Interviewer: The target is a peptidase from the Parcubacteria group: MTKYILHGGFNKEKGDVQVNDEFFQEMLKNTAEEVRVLLVYFAEREEMVSLRIEQDKEQFGKNKRKKNLNFRIATEETFVEDCAWADIIYLHGGRTFKLMEVLKKYKNIKNAFSSKIVAGDSAGANALGQFFYSKNSKEIKEIGKGLGILPFKIVAHYKDGVTNPLENVEPNLETLFIKEYEIKVFHL

The starting minibinder is: MDIDSEEMEEIEKLLAKNKEIGIKLLAFLKKILSEDNIKSLKWNYRIMYKVSDEELEKMLDKY

Co-folded model of the target and the binder:
Amino acid sequence: MTKYILHGGFNKEKGDVQVNDEFFQEMLKNTAEEVRVLLVYFAEREEMVSLRIEQDKEQFGKNKRKKNLNFRIATEETFVEDCAWADIIYLHGGRTFKLMEVLKKYKNIKNAFSSKIVAGDSAGANALGQFFYSKNSKEIKEIGKGLGILPFKIVAHYKDGVTNPLENVEPNLETLFIKEYEIKVFHL
Amino acid sequence: MDIDSEEMEEIEKLLAKNKEIGIKLLAFLKKILSEDNIKSLKWNYRIMYKVSDEELEKMLDKY
């Protein structure tokens, strides 16, 4: 059984830190004292990855209590091996279509996630669904196919009152709306 | 003045050029951006250059 944690996103305009210890605590919940954390930045801009690594390590560190955390940064070439190593696989936010162009290459990704804690923030949450909505001013497409792991259409960064942008895509499939700083947990 | 996520990303890129350029930019932006935007940029600067909150405020006070 794999634990999936979806996070709706952080608001960079209001600070990305300290308003969501719940998210990092949920990833570490019921883990052993030695924890292997795979950080995945395929969605992020290359020039920002070093900053995001340190920001994520700070957030994990604030919430680790007495646990010992060991971090690995995923590469495309080592991803499946990295997943096998990990207890926690954290899919960092960014550009969902960029993330999917990488992840869709791994034909057995569901098996690679088996029995892990898999957390997705923003683009990372979008990637775990059947379909997602992702608005990006630098991309024409807004609707895409996810990995098809969770039985939902996904809308991250949801704001109250916004019409469901996925209502006509697989109309009988539930859309999961995830607000910024909101988490959803699933065991499959 | 509030700025959006894309504008924040470009400012983050500029802050990362180097420590001296970054602090001058942050000091300027502190005068015109919202407190929320500045809080976020201060956090980025602290992480980028491994400075404490107290050290950062001292650096900003020079401008």

Designer: The structures and binding effects here, however plausible, are all computed rather than measured.

Interviewer: In the first trial, does Asp4→Arg + Glu12→Met strengthen the binder's hold on the target?

Designer: No, predicted binding gets weaker, so the starting design remains the incumbent. Binder Glu12, on helix 1, lies against target Met48 and forms a salt bridge with target Arg52, while binder Asp4 only grazes target Glu13. Methionine cannot keep that bridge, which may matter, but the variant cannot be placed reliably, and neither swap can be blamed alone.

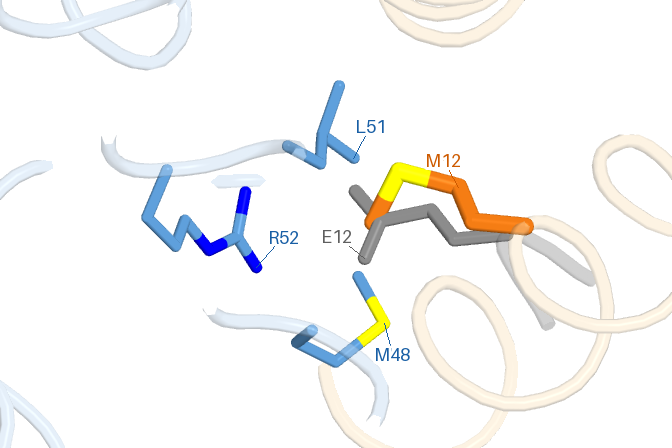
Binder Glu12→Met with target Met48, Leu51 and Arg52, showing the old side chain in gray, the new in orange and target residues in blue. The close-ups each come from a single predicted structure, whose polar contacts are dashed; the text follows the consensus of the predictions, so the two can differ.

Interviewer: Is the Ile3→Leu + Ser40→Ala variant worse at binding than the incumbent?

Designer: No, they're predicted to be comparable, and neither swap is kept. Either side chain at binder position 3 just brushes target Glu13. On helix 3, binder Ser40 hydrogen-bonds to the backbone of target Lys12, whereas alanine rests against target Lys14, possibly an even trade.

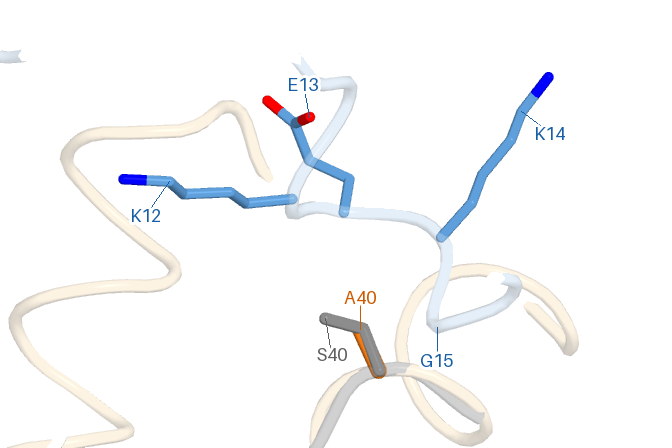
Binder Ser40→Ala with target Lys12, Glu13, Lys14 and Gly15.

Interviewer: Compare the Lys13→Ala variant with the incumbent: which binds more tightly?

Designer: The variant, by prediction, and it becomes the incumbent. Binder Lys13 forms a salt bridge with target Glu47, but also brings its positive charge close to target Arg45. Alanine makes only faint contact there. Relieving the repulsion seems to be worth more than the lost bridge.

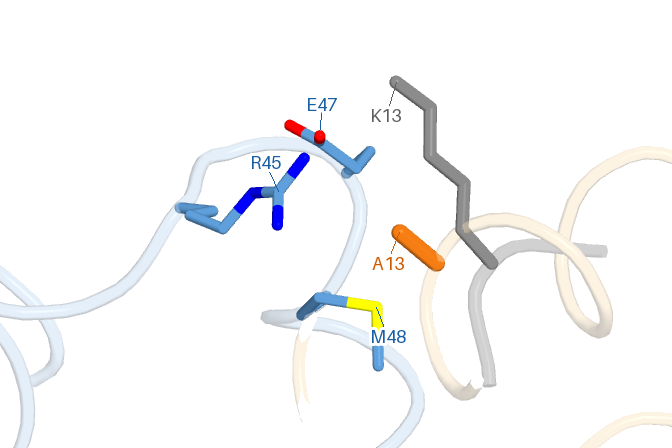
Binder Lys13→Ala with target Arg45, Glu47 and Met48.

Interviewer: What's the likely effect of Ala13→Gln + Asn44→Leu?

Designer: A large predicted loss in binding, so the incumbent stays. Binder Ala13 hardly engages the target, while binder Asn44, on helix 3, sits against target Leu51 and hydrogen-bonds to target Gln55. Glutamine adds bulk, and leucine puts a branched hydrocarbon where an amide was. Either might fit poorly, but there is no trustworthy model of this complex to settle the cause.

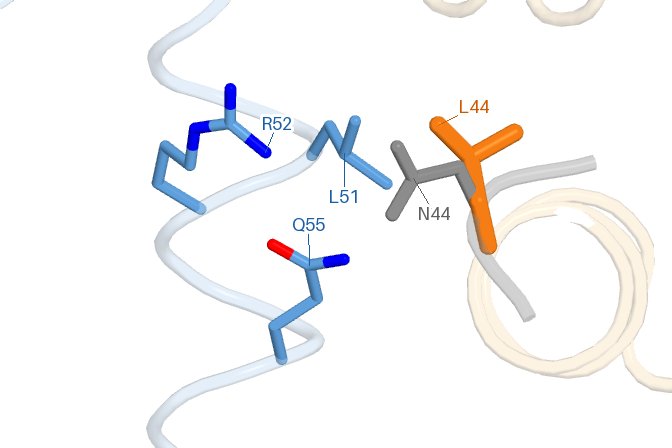
Binder Asn44→Leu with target Leu51, Arg52 and Gln55.

Interviewer: How should the Ala13→Arg variant rank against the incumbent?

Designer: Below it in predicted binding, so alanine stays. Arginine presses against target Arg45, Glu47 and Met48, which alanine scarcely reaches, and restores the bridge to Glu47. But it also puts positive charge near target Arg45 and Lys138. As with lysine, repulsion appears to outweigh the added contact.

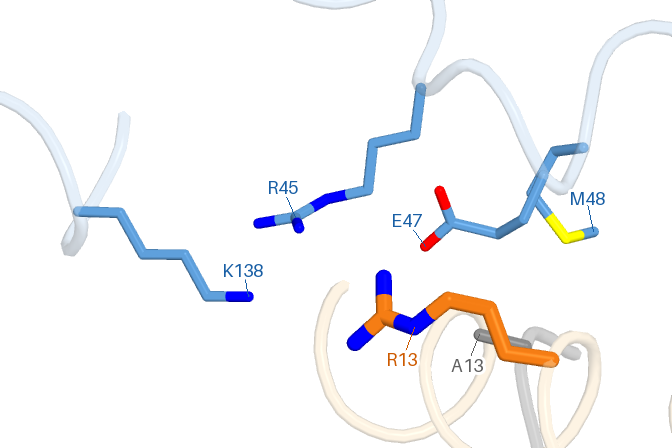
Binder Ala13→Arg with target Arg45, Glu47, Met48 and Lys138.

Interviewer: Say whether Glu9→Pro + Glu10→Gln raises binding.

Designer: It doesn't; it lowers predicted binding sharply, and both swaps are dropped. In the incumbent, binder Glu9 pairs with target Lys12, and binder Glu10 with target Arg45 and Lys138. The swaps remove both negative charges, and proline can also disrupt a helix. The variant's position on the target is uncertain, so these remain possible causes that this trial cannot separate.

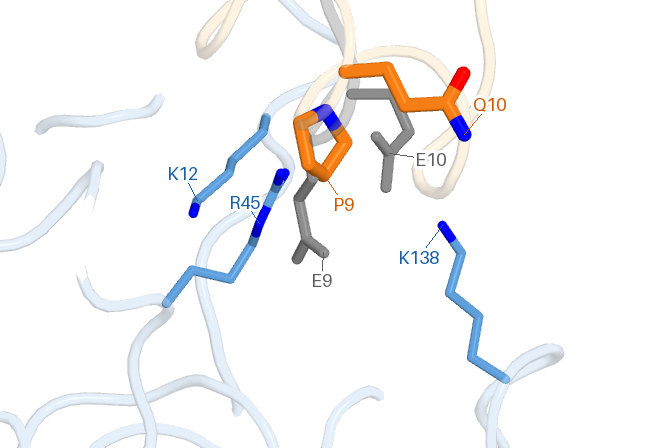
Binder Glu9→Pro + Glu10→Gln with target Lys12, Arg45 and Lys138.

Interviewer: Does Asp4→Asn + Glu9→Asp give the binder a stronger hold?

Designer: No, computed binding weakens, and the incumbent stands. Binder position 4, in a loop, still only skims target Glu13. Binder Asp9 keeps the salt bridge to target Lys12 and adds a hydrogen bond from its backbone to target Arg45. These contacts don't explain the loss.

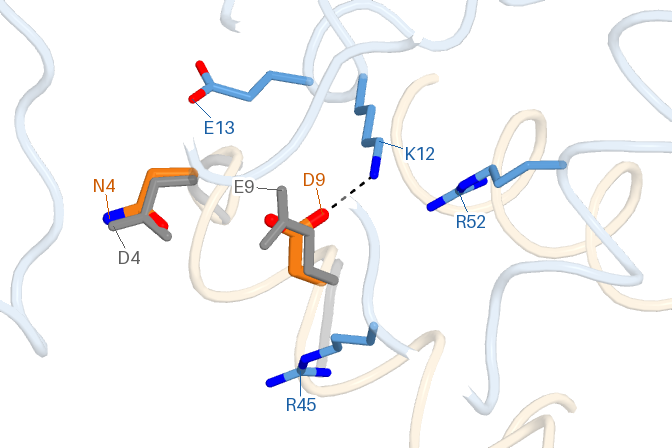
Binder Asp4→Asn + Glu9→Asp with target Lys12, Glu13, Arg45 and Arg52.

Interviewer: Is Ser40→Glu worse for binding than keeping the serine?

Designer: Yes, it's predicted to be worse, so serine stays. In this incumbent, binder Ser40 lightly contacts target Lys12 and Gly15. No dependable arrangement emerges for the variant. Since alanine appears tolerated, my inference is that this spot beside a target loop suits a small residue better than a long, charged one.

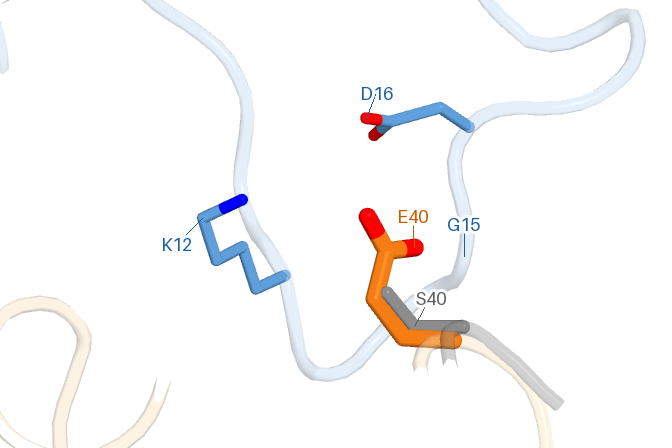
Binder Ser40→Glu with target Lys12, Gly15 and Asp16.

Interviewer: Which binds more tightly, the Lys39→Met + Trp43→Phe variant or the incumbent?

Designer: The incumbent, by a wide predicted margin, and it carries on. Binder Trp43 lies against target Val17 and Gln55 and hydrogen-bonds to target Glu58, while binder Lys39 only brushes target Gly15 and Asp16. Phenylalanine is smaller and lacks tryptophan's ring NH, making that swap my main suspect. However, the swaps come together, and the new contacts cannot be modelled reliably.

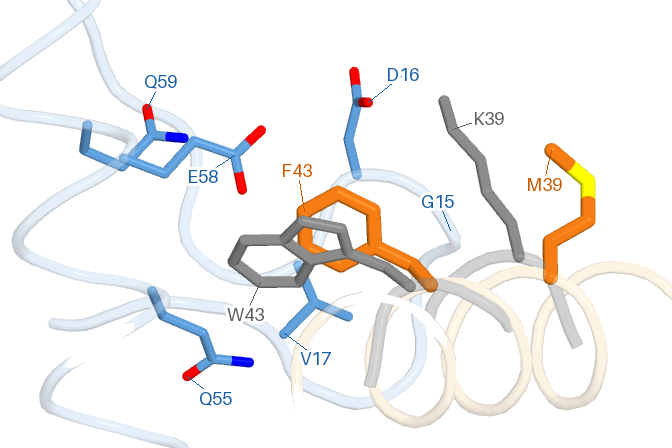
Binder Lys39→Met + Trp43→Phe with target Gly15, Asp16, Val17, Gln55 and Glu58.

Interviewer: What is Glu10→Val likely to do?

Designer: It's expected to weaken binding, so it is set aside. Binder Glu10 bridges to target Arg45 and Lys138, whereas the short, uncharged valine only grazes Arg45. The backbone of binder Glu9 gains a hydrogen bond to that arginine, apparently too little to replace the charge pairing.

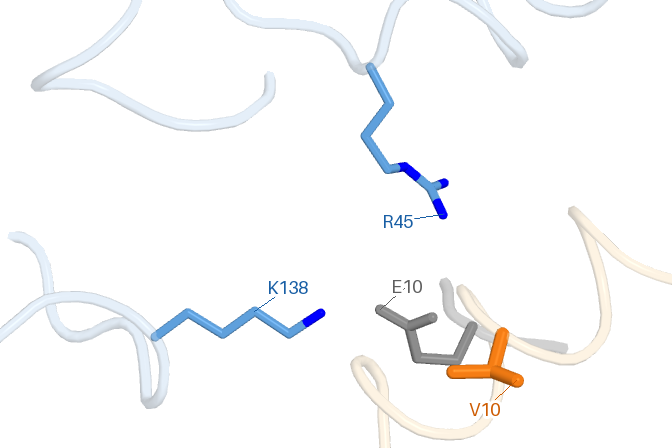
Binder Glu10→Val with target Arg45 and Lys138.

Interviewer: Where does the Glu10→Trp variant rank against the incumbent?

Designer: Below it in modelled binding, so glutamate stays. Despite its size, tryptophan hardly meets target Arg45, and the salt bridges at this position vanish. Binder Glu6 also loses its packing against target Ser137. With small and large uncharged replacements both falling short, negative charge is probably what matters here.

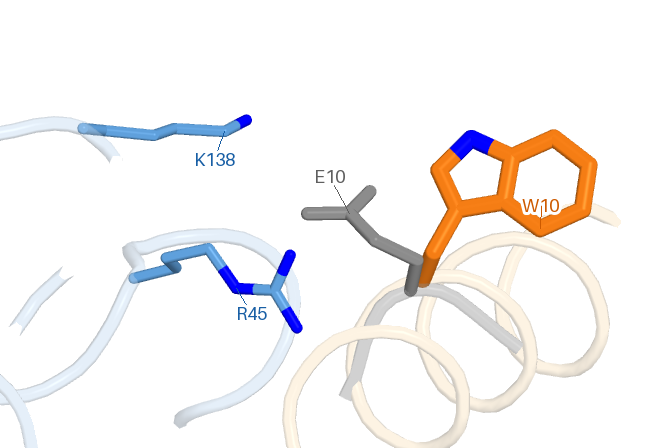
Binder Glu10→Trp with target Arg45 and Lys138.

Interviewer: Tell me whether Ala16→Val raises binding.

Designer: It does, by a large predicted amount, and the variant becomes the incumbent. Binder Ala16, on helix 1, scarcely reaches target Met48. Valine settles against both Met48 and Leu51 of the target. Its extra methyl groups plausibly cover a hydrophobic patch that alanine leaves open, shielding it from water.

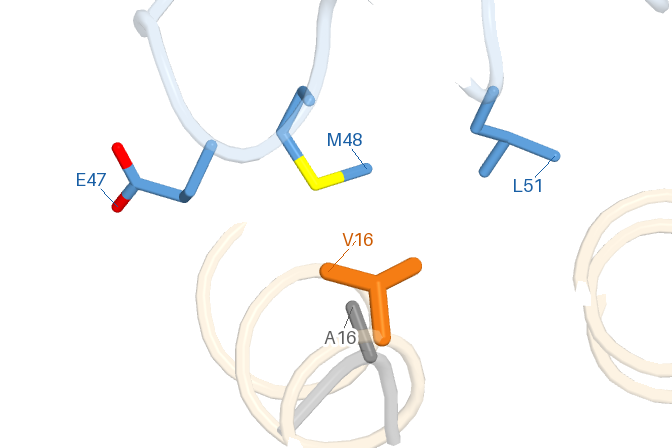
Binder Ala16→Val with target Glu47, Met48 and Leu51.

Interviewer: Does Val16→Ile + Asn44→Ala strengthen the binder's grip?

Designer: Yes, predicted binding strengthens, and both swaps are carried forward. Binder Ile16 keeps contact with target Met48 and Leu51 while offering more hydrocarbon. Binder Ala44 still meets target Leu51 but gives up the hydrogen bond to target Gln55, which therefore looks dispensable. Elsewhere, binder Ser5 gains a hydrogen bond to target Glu13, binder Ile47 reaches target Glu58, and binder Glu9 loses its bridge to target Lys12. A snugger fit around the patch is plausible, though neither swap can take sole credit.

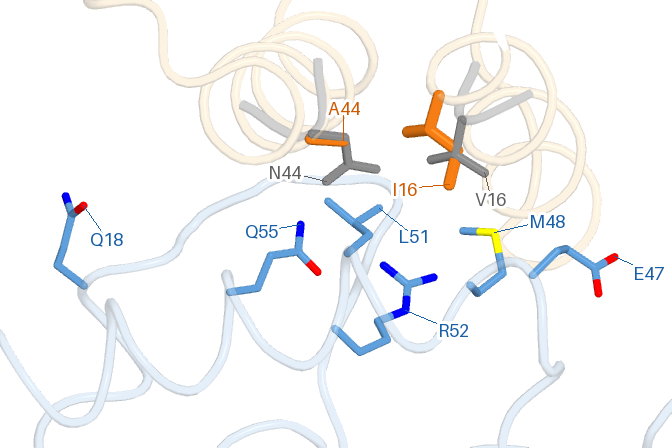
Binder Val16→Ile + Asn44→Ala with target Met48, Leu51 and Gln55.

Interviewer: Does the Glu12→Asp + Ile16→Met variant bind worse than the incumbent?

Designer: Yes, far worse in the prediction, so neither swap is kept. Binder Met16 contacts target Met48 but loses target Leu51. Binder Asp12 retains target Met48 and the bridge to target Arg52, and picks up Leu51. Binder Glu9 gains bridges to target Lys12 and Arg52, while binder Ser5 loses a hydrogen bond to target Glu13. Flexible methionine may fill the patch less well than branched isoleucine, but the shorter acid could contribute too.

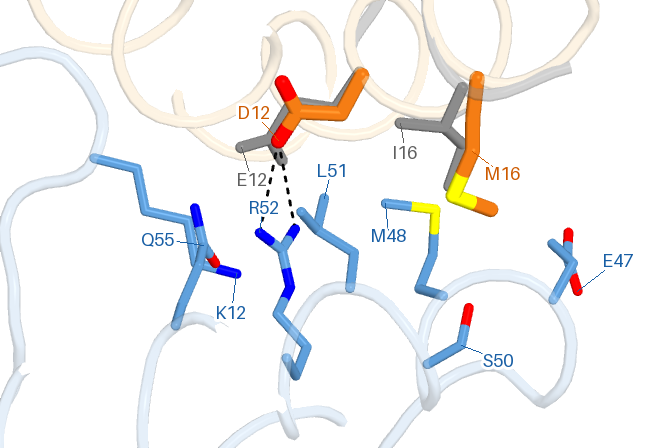
Binder Glu12→Asp + Ile16→Met with target Lys12, Met48, Leu51 and Arg52.

Interviewer: Between the Met8→Ile variant and the incumbent, which holds the target more tightly?

Designer: The variant is predicted to, and it takes over as incumbent. Both side chains at this helix 1 position lean on target Lys12. With isoleucine, binder Glu12 gains a salt bridge to that lysine, although binder Ser5 loses a hydrogen bond to target Glu13. The stiffer side chain may help position the lysine for pairing.

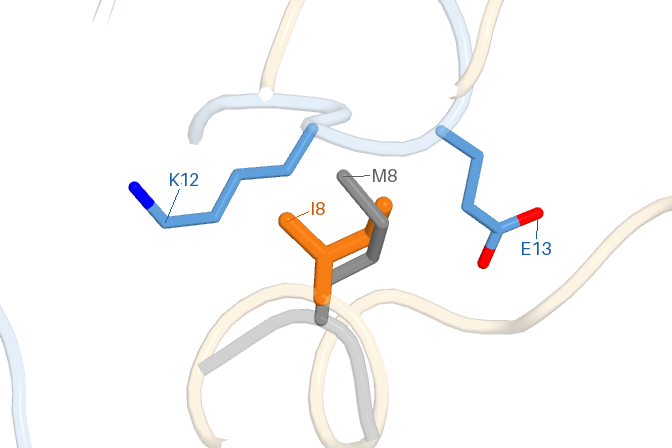
Binder Met8→Ile with target Lys12 and Glu13.

Interviewer: What effect would you expect from Ile8→Lys?

Designer: A loss in predicted binding, so isoleucine stays. Binder Lys8 still lies along target Lys12 and even hydrogen-bonds to its backbone. But that target lysine loses its packing with binder Glu9 and its bridge to binder Glu12, and binder Arg46 loses its bridge to target Glu58. Placing one positive charge beside another probably unsettles the surrounding contacts.

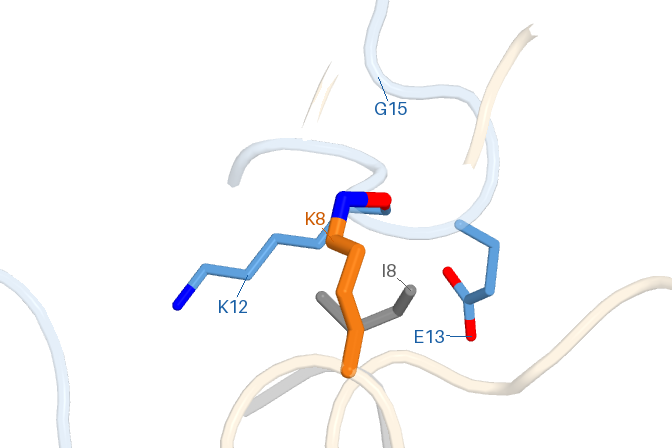
Binder Ile8→Lys with target Lys12, Glu13 and Gly15.

Interviewer: How would you rank the Leu60→Ile variant against the incumbent?

Designer: Level with it in computed binding, and the incumbent is retained. Binder position 60 is on helix 4, where neither side chain makes lasting contact with the target. That fits a conservative swap having little effect.

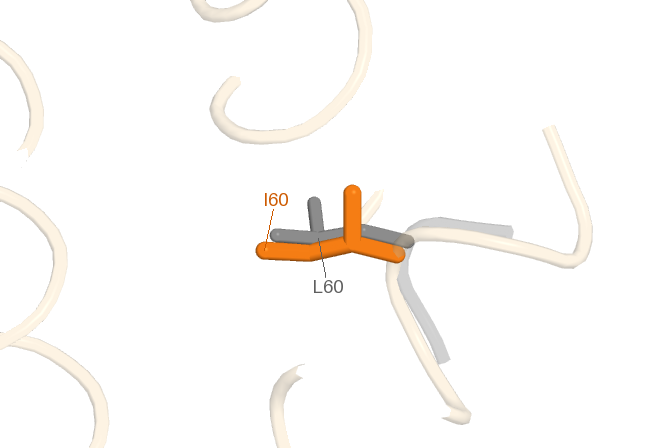
Binder Leu60→Ile, with no target residue near enough to be drawn.

Interviewer: Which design is best overall?

Designer: The one from the Met8→Ile trial, which is predicted to bind far better than the start and has a confidently modelled interface. Relative to the start, it carries Met8→Ile + Lys13→Ala + Ala16→Ile + Asn44→Ala.

Its sequence is: MDIDSEEIEEIEALLIKNKEIGIKLLAFLKKILSEDNIKSLKWAYRIMYKVSDEELEKMLDKY

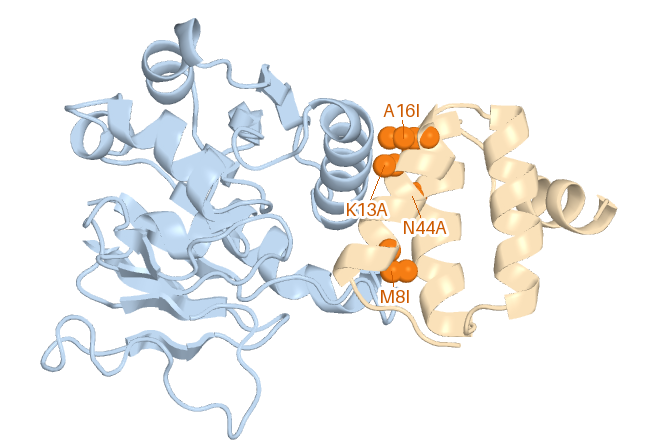
The whole final complex, with the target pale blue, the binder pale orange and side chains that differ from the start as orange spheres.

Interviewer: So what does this target want from a binder?

Designer: The predictions favor an interface carried by helices 1 and 3. On helix 1, they favor branched hydrophobic side chains: valine or isoleucine at binder position 16 over target Met48 and Leu51, and isoleucine at position 8 against target Lys12. Nearby acids meet the target's positive charges, binder Glu10 pairing with target Arg45 and Lys138, and binder Glu12 with target Lys12 and Arg52.

On helix 3, they lean toward small residues at binder positions 40 and 44, and tryptophan at 43 against target Val17, Gln55, Glu58 and Gln59, though much of that evidence comes from paired swaps. Binder Ile47 and Met48 also cover target Leu51, while binder Arg46 and Lys50 pair with target Glu58 and Glu54 respectively, but no trial varies them.

The predictions disfavor positive charge at binder positions 8 and 13, uncharged replacements at 10, glutamate at 40 and, less certainly, proline at 9 or methionine at 16. At position 13 they prefer a simple alanine to a salt bridge that comes with like charges next door.